# Recognizing a Strand Edge and Its Neighboring Helix on a Thioesterase

The edge of a β-sheet poses a mixed chemical problem. Its backbone needs hydrogen-bond partners in the right register, while the side chains around it vary in shape, polarity and charge. On this thioesterase from Alphaproteobacteria, such an edge lay beside a helix and several loops, and a 90-residue minibinder had to fit them together. All structures and binding effects described here, however plausible, were computed rather than measured.

Target sequence: MTRHPPGKRADYRWFHTITTRWMDNDVFAHVNNVNYFSYFDTAVTLYEMTEQVVGLLEGPVHCVVAEVACRYHASLAFPDVVHVGIRVASIGRSSVRYEIGVFRNDEDVASAEGHFVHVFVERGAQKPVRIPDDARAKLERIAATGDLLKDQ

Starting binder: EPSVTLRIELPNKREAYEFLVGFFLGMSQLFTELGRDGDYYPAQRVAPDGTVGITIELPKEIYDLMVAKKAAGNPFMDFLDYDIEVEVHN

In silico complex, binder last:
Amino acid sequence: MTRHPPGKRADYRWFHTITTRWMDNDVFAHVNNVNYFSYFDTAVTLYEMTEQVVGLLEGPVHCVVAEVACRYHASLAFPDVVHVGIRVASIGRSSVRYEIGVFRNDEDVASAEGHFVHVFVERGAQKPVRIPDDARAKLERIAATGDLLKDQ
Amino acid sequence: EPSVTLRIELPNKREAYEFLVGFFLGMSQLFTELGRDGDYYPAQRVAPDGTVGITIELPKEIYDLMVAKKAAGNPFMDFLDYDIEVEVHN
């Protein structure tokens, strides 16, 4: 297995803070790592809502999750504070790939890192649609350092 | 370093969630016993029909420990009862 050293807070472009809850702990006093996927979903959805990338609750277009993956380095436990950093790694015709870092408390080194893929779809029929130009422009604002834009 | 990839396909997100909760509980028990953290990499891929493919990359050493604990009757390893395809990488 190839070792992937944890990233840093400075690698990410947009942040949201989530507080852990006692009920998230398993019997071994750690947050069950399934919750990290919820953290990813929350941060991405809130970014998209806050920046008006999509009409979250209304409109003809919304996003569905196609892929989510997480690499775990260190555990979380109540009452840790969770800082979720996101950046855009790639933007396709109808899809966007976010890269995500999870930071525990005041730590600068990620406890977990992963990715999250949204597909823009027609509401109801769930048919993939082209990302609207204004949504694409917003997504580009949080691209990693611009390296990805050079590769497009 | 030797690793394994676990692969399983489940009919929907609910079944995928249930599998992952069990897997992560097993990992939590094992790393608590070992007194350390460790690297592993689960991924979910959702097909248009709603089926969910899960892959998990982890060190072969850790997988072998989980198998041994299952054989010894450890209930936190019951996720191994799922129909998991295992691929070994050297």
């Amino acid at each position: 297995m190839t070792r992937h050293p944890p990233g840093k807070r400075a690698d990410y472009r947009w942040f949201h803070t989530i507080t852990t809850r006692w009920m998230d702990n398993d019997v071994f006093a750690h947050v069950n790592n399934v919750n990290y996927f919820s953290y990813f979903d929350t941060a991405v959805t809130l970014y998209e809502m806050t920046e008006q990338v999509v009409g979250l609750l209304e409109g003809p277009v919304h996003c569905v999750v196609a892929e989510v993956a997480c690499r775990y380095h260190a555990s979380l436990a109540f009452p840790d504070v969770v800082h979720v950093g996101i950046r855009v790694a790639s933007i396709g015709r109808s899809s966007v790939r976010y890269e995500i870092g999870v930071f525990r408390n005041d730590e600068d080194v990620a406890s977990a890192e992963g990715h999250f893929v949204h597909v823009f779809v027609e509401r109801g029929a769930q048919k993939p649609v082209r990302i609207p130009d204004d949504a694409r422009a917003k997504l580009e604002r949080i691209a990693a350092t611009g390296d990805l834009l050079k590769d497009q | 370093e030797p690793s394994v990839t676990l692969r399983i396909e489940l009919p929907n997100k609910r079944e995928a969630y249930e599998f992952l909760v069990g897997f992560f509980l097993g990992m939590s028990q094992l790393f608590t016993e070992l007194g350390r953290d460790g690297d592993y990499y689960p991924a979910q891929r959702v097909a248009p029909d709603g089926t969910v493919g899960i892959t998990i990359e982890l060190p072969k050493e850790i997988y072998d420990l989980m198998v041994a604990k299952k054989a010894a009757g450890n209930p936190f390893m019951d996720f191994l009862d799922y129909d998991i395809e295992v691929e070994v990488h050297n």

In the starting model, the binder's second strand paired with the target strand from A66 to Y72, and its first helix lay against the target's loop and helix between D26 and F37. Each step tested one substitution in the working design, the best binder up to that point.

## The helical face and its flanking strands

The first step, L58Q, replaced a leucine in the binder's third strand that only grazed target M1. The binder with L58Q was predicted to be comparable to the working design, which was retained. The glutamine found no steady partner, and binder E1 lost its backbone hydrogen bond to target M1, suggesting that this fringe contributed little.

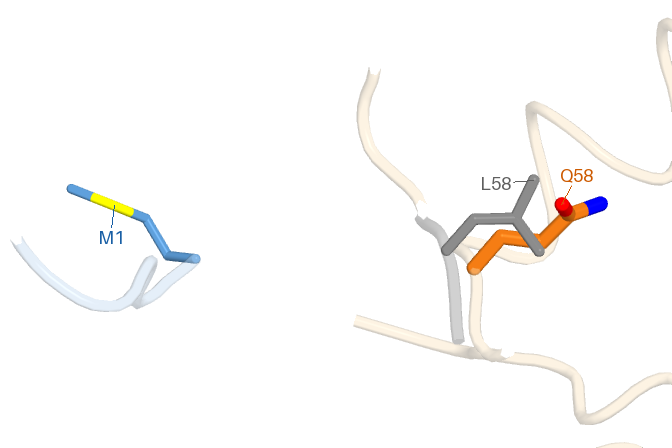
L58Q beside target M1, with the old side chain gray, the new one orange and target residues blue. Dashes in these pictures mark polar contacts in a single prediction; the text follows the consensus of the predictions, so the two can differ.

L20Y enlarged a residue of the binder's first helix that lightly touched target V34 and F37. Against the target, the L20Y form was predicted to perform worse than the working design and was set aside. The tyrosine rested on F37, but hydrogen bonds from binder V21 to target N32 and binder S28 to target H30 disappeared. The larger ring may have disturbed the seating of the helix.

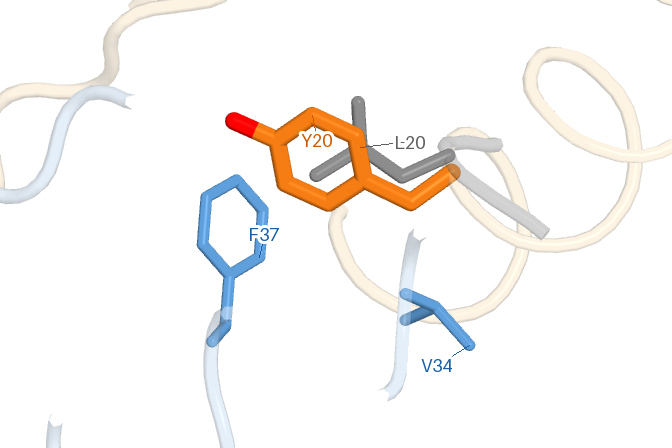
L20Y with target V34 and F37.

In the binder's second strand, Y40V removed a tyrosine that hydrogen-bonded to target N33, lay against target Y72 and paired with its backbone. Predicted affinity following Y40V turned out essentially unchanged, and the tyrosine stayed. Valine kept only the backbone bond, so the ring and hydroxyl appeared dispensable.

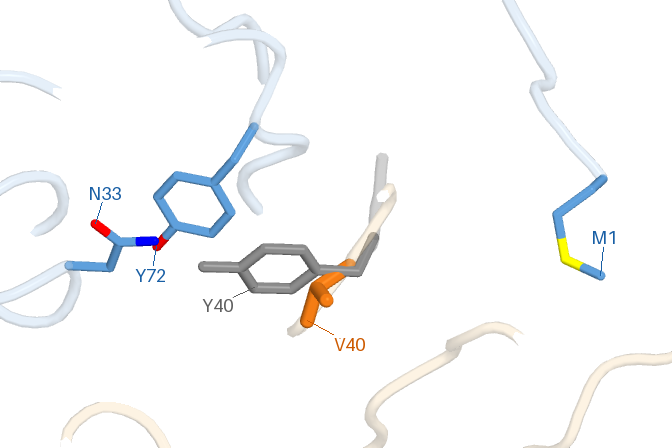
Y40V with target M1, N33 and Y72.

L25K put a charge on the binder's first helix, where leucine had rested against target D26 and F28. The binder with L25K was modelled as a match for the working design and was not adopted. The lysine merely brushed target F28 and N32 and formed no salt bridge with D26. Binder S28 gained contact with F28, perhaps offsetting the loss.

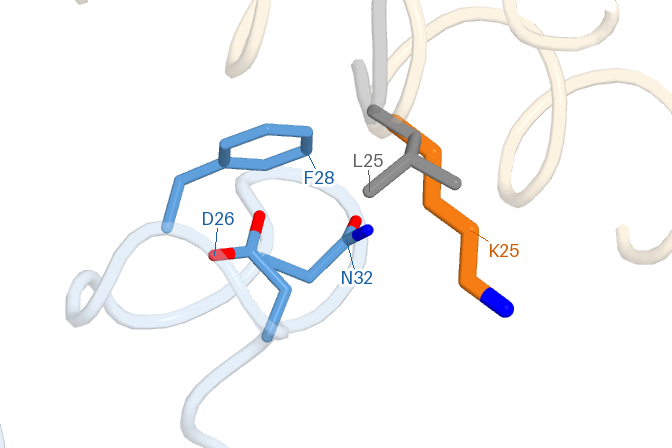
L25K with target D26, F28 and N32.

F24L shrank the neighboring helix residue, whose ring nestled among target N33, V34, F37 and Y72. The F24L form performed far worse than the working design in the prediction and was dropped. Leucine still reached N33, V34 and Y72 but not F37, and the backbone of binder V21 lost its hydrogen bond to target N32. The smaller side chain probably underfilled the space between the target's helix and strand.

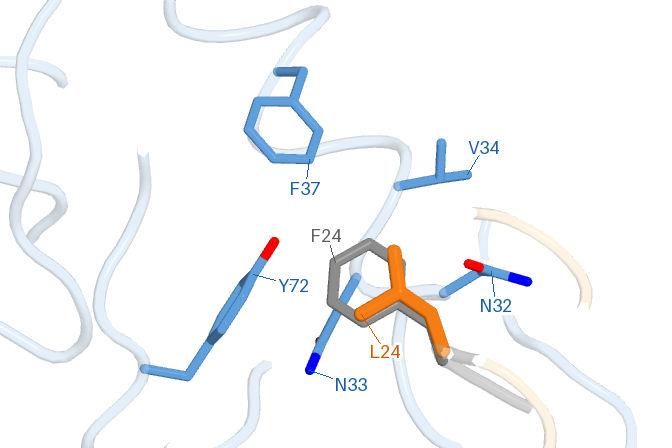
F24L among target N32, N33, V34, F37 and Y72.

## Along the paired strands

V46F altered a residue of the binder's second strand that touched target A66 and hydrogen-bonded to its backbone. Computed affinity following V46F turned out higher, and this variant became the working design. Phenylalanine preserved the backbone bond and spread across target V65, A66, E67 and V68. The broad ring likely buried nonpolar surface beyond valine's reach.

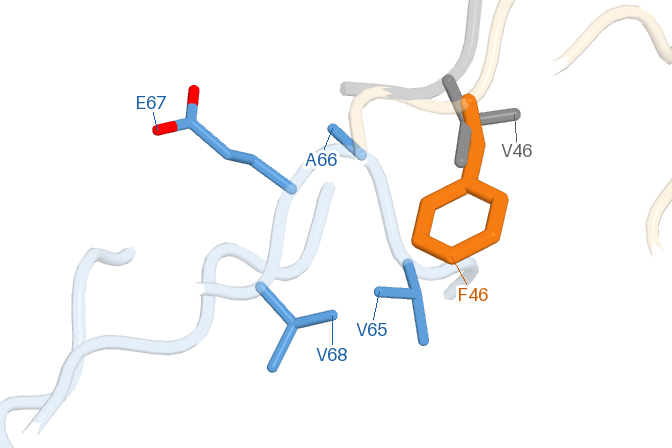
V46F with target V65, A66, E67 and V68.

On the same strand, Y41H replaced a tyrosine lying across target A69, C70 and R71. The binder with Y41H was predicted to bind about as well as the working design, which stood. Histidine retained only R71, suggesting that the tyrosine's wider coverage added little.

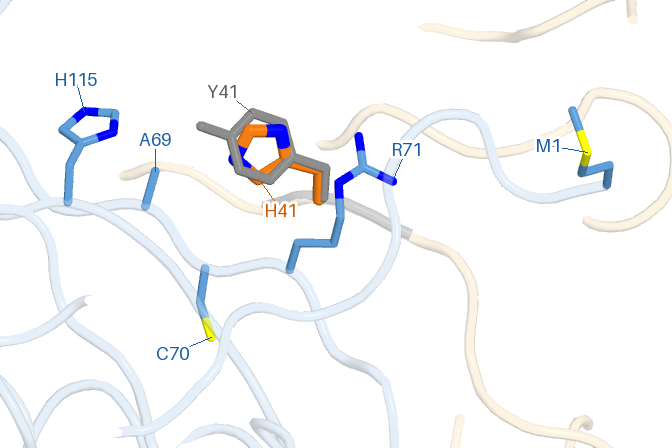
Y41H with target residues including A69, C70 and R71.

Q44K exchanged a second-strand glutamine that met target V68 through both packing and a backbone hydrogen bond. Against the target, the Q44K form was expected to perform worse than the working design and was discarded. Lysine kept those interactions and reached target F37, while binder F46 lost contact with V68. A charge among such nonpolar neighbors probably paid a price for shedding water, and it may also have displaced the F46 ring.

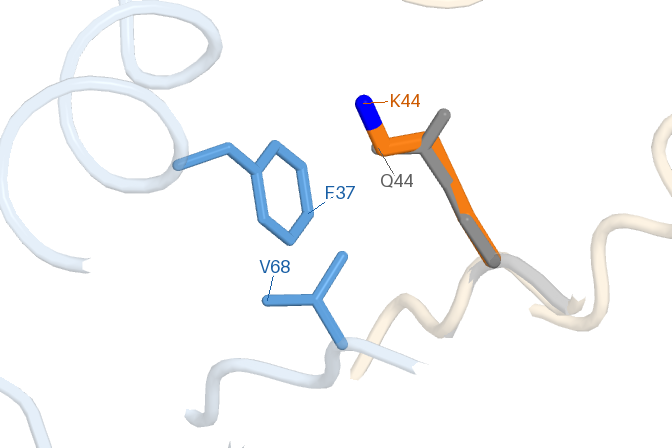
Q44K with target F37 and V68.

P42Y replaced a proline within that strand, which contacted target F37 and Y72 and formed a backbone hydrogen bond with target C70. Modelled affinity following P42Y was about the same, so proline remained. Tyrosine kept the backbone bond and lay against C70 and Y72, but neither it nor binder F24 now held F37. A residue better suited to a strand may have compensated for poorer packing.

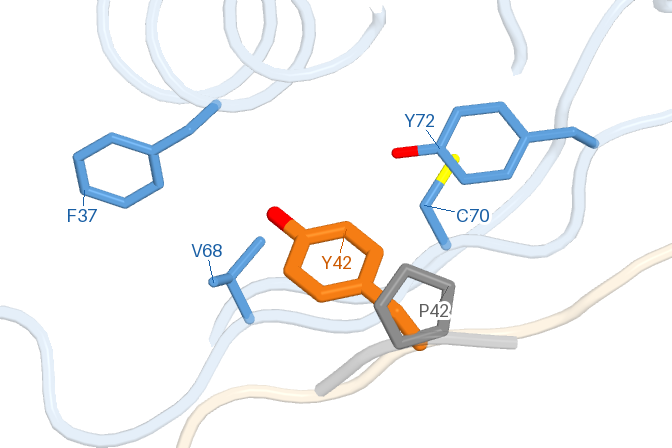
P42Y with target F37, V68, C70 and Y72.

## The entry to the second strand and the aromatic patch

D39E lengthened an acidic residue in the loop before the binder's second strand, where aspartate had scarcely reached target M1 and R71. The binder with D39E was predicted to be stronger than the working design and replaced it, carrying V46F along. Glutamate formed a salt bridge with R71, lay against target R71 and H73, and hydrogen-bonded to the backbone of target H4. Nearby, binder D37 gained contact with target A74. The extra methylene apparently brought the same charge within range of its partners.

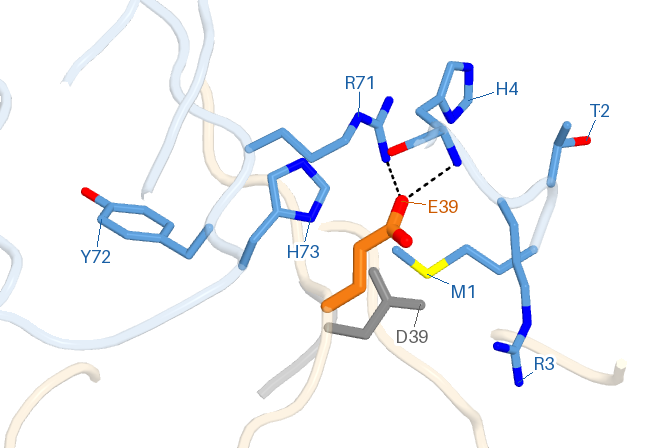
D39E with target residues including H4, R71 and H73.

In the same loop, D37T replaced the aspartate that now rested on target A74. The D37T form was computed to perform worse than the working design and was not kept. Threonine made no lasting target contact, binder E39 lost its packing against target R71, and the binder helix gave up contacts from L25 and S28. A β-branched residue may have reshaped the loop and shifted the segments on either side.

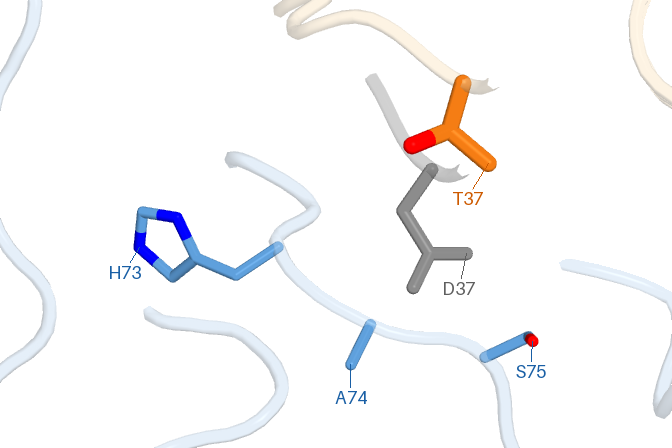
D37T with target H73, A74 and S75.

P42V returned to the strand proline that touched target F37 and Y72 and paired with target C70. Predicted affinity following P42V turned out higher, and the substitution joined D39E/V46F in the working design. Valine had the same partners as proline, while binder E1 gained a salt bridge with target R3 and binder E39 also reached R3. The local contacts did not explain the gain. Plausibly, valine favored strand geometry while staying compact enough to preserve the F37 packing that tyrosine had lost.

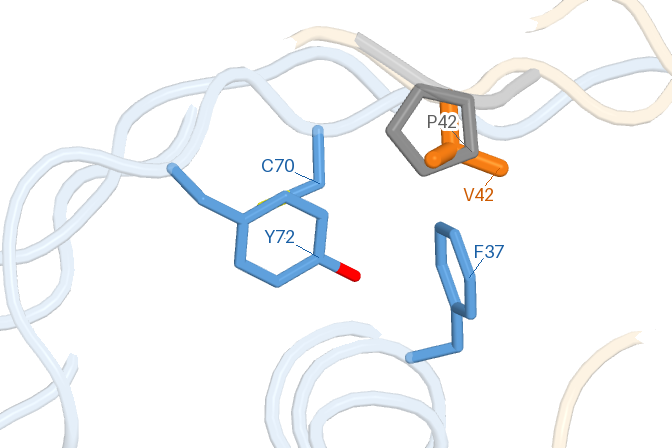
P42V with target F37, C70 and Y72.

F24I placed a β-branched side chain where the binder's helix phenylalanine met target N33, V34, F37 and Y72. The binder with F24I was predicted to be weaker than the working design and was rejected. Isoleucine touched target N32, N33 and V34 but neither aromatic residue, probably because it lacked the ring's length and flat surface.

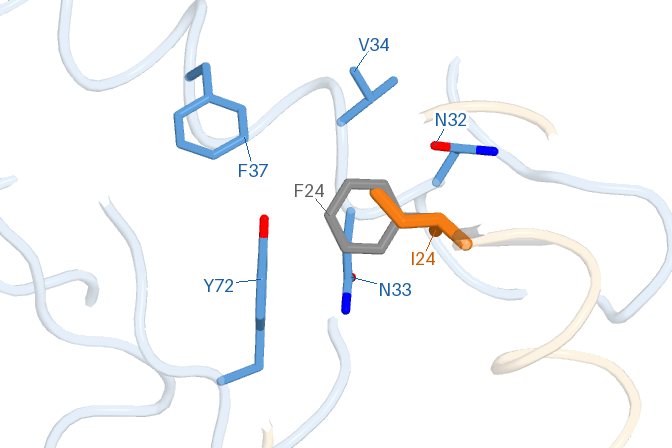
F24I among target N32, N33, V34, F37 and Y72.

## The rim and center of the interface

P2I changed a proline near the binder's N-terminus that made only glancing contact with target M1. In the model, the P2I form performed on a par with the working design and was not carried forward. Isoleucine was just as loosely engaged with M1, so the position seemed to have little role in recognition.

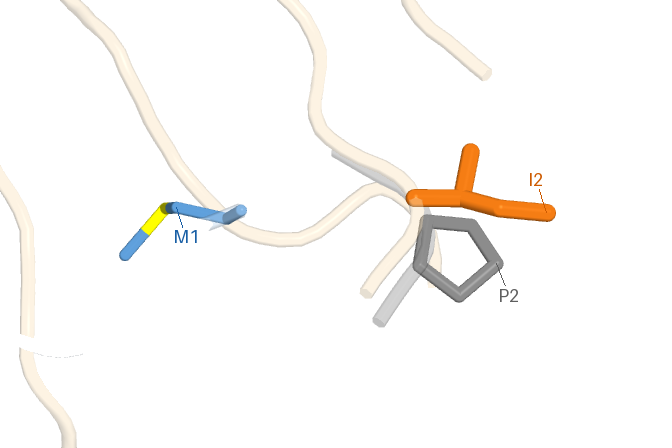
P2I beside target M1.

Y41M revisited the second-strand tyrosine, which by then contacted target A69 and R71. Computed affinity following Y41M was effectively unchanged, and tyrosine again stayed. Methionine, like histidine, held only R71. Covering that arginine apparently did not require an aromatic ring.

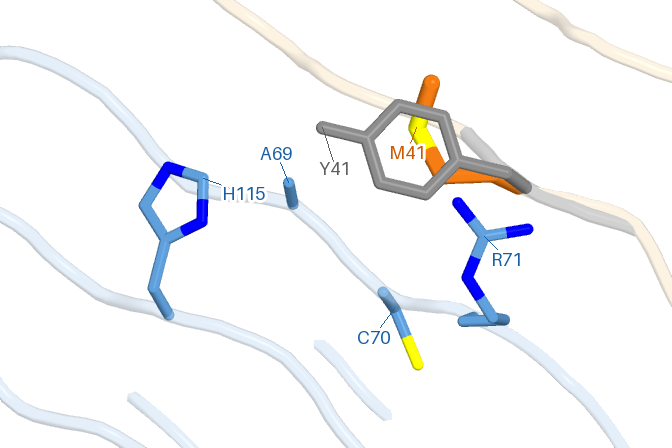
Y41M with target A69, C70, R71 and H115.

E57D shortened a glutamate in the binder's third strand that lay at the limit of contact with target M1. The binder with E57D was expected to be comparable to the working design, which was left as it was. Aspartate also only skimmed M1, and without a firm partner, side-chain length presumably mattered little.

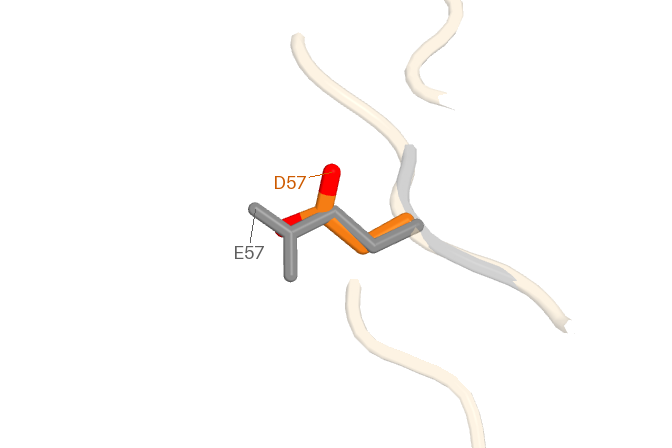
E57D, with no target residue near enough to be drawn.

F24W put a larger aromatic side chain on the binder's helix, in place of the ring contacting target N33, V34, F37 and Y72. Against the target, the F24W form was predicted to perform worse than the working design, so phenylalanine remained. Tryptophan rested only on target N32 and N33, and the hydrogen bond from binder V21 to N32 was lost. The indole was probably too large for the space and turned away from it.

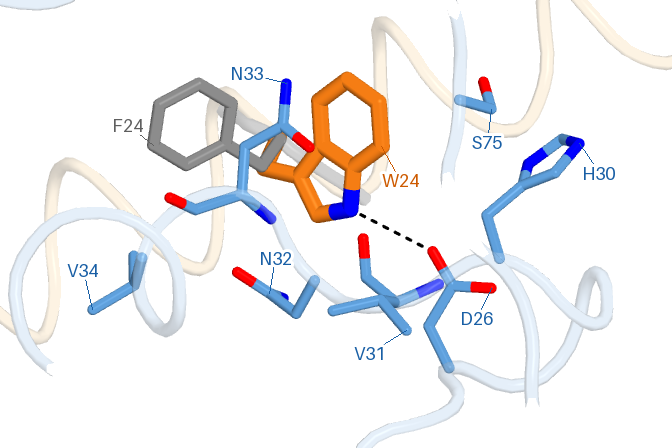
F24W with target residues including H30, N32, N33 and V34.

## The interface as a whole

The best design carried D39E/P42V/V46F. It was predicted to bind far better than the starting binder, and its interface was modelled with confidence.

Final binder: EPSVTLRIELPNKREAYEFLVGFFLGMSQLFTELGRDGEYYVAQRFAPDGTVGITIELPKEIYDLMVAKKAAGNPFMDFLDYDIEVEVHN

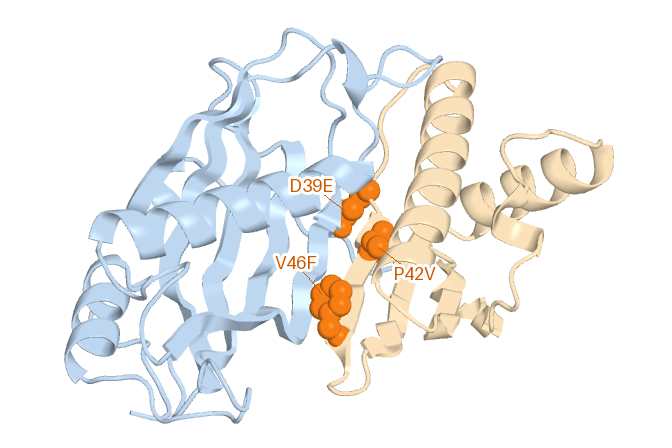
The final complex, with the target pale blue, the binder pale orange and the side chains that differ from the start as orange spheres.

The predictions favored a binder strand whose backbone paired through positions 40, 42, 44 and 46 with target Y72, C70, V68 and A66. Along it, they preferred compact valine at 42, neutral glutamine over lysine at 44, and a broad phenyl ring at 46. In the preceding loop, they favored aspartate over threonine at 37 and a glutamate at 39, long enough to reach target R71.

On the binder's helix, the models called for phenylalanine at 24, spanning the target's helix and Y72. Leucine, isoleucine and tryptophan all fell short, although the contacts did not explain why leucine cost the most. Binder positions 2, 25, 40, 41, 57 and 58 tolerated the replacements tried, even where contacts were lost. The changes to avoid, by these predictions, were a different size or shape at 24, a bulky ring at 20, a β-branched residue at 37 and a positive charge beside target F37 and V68.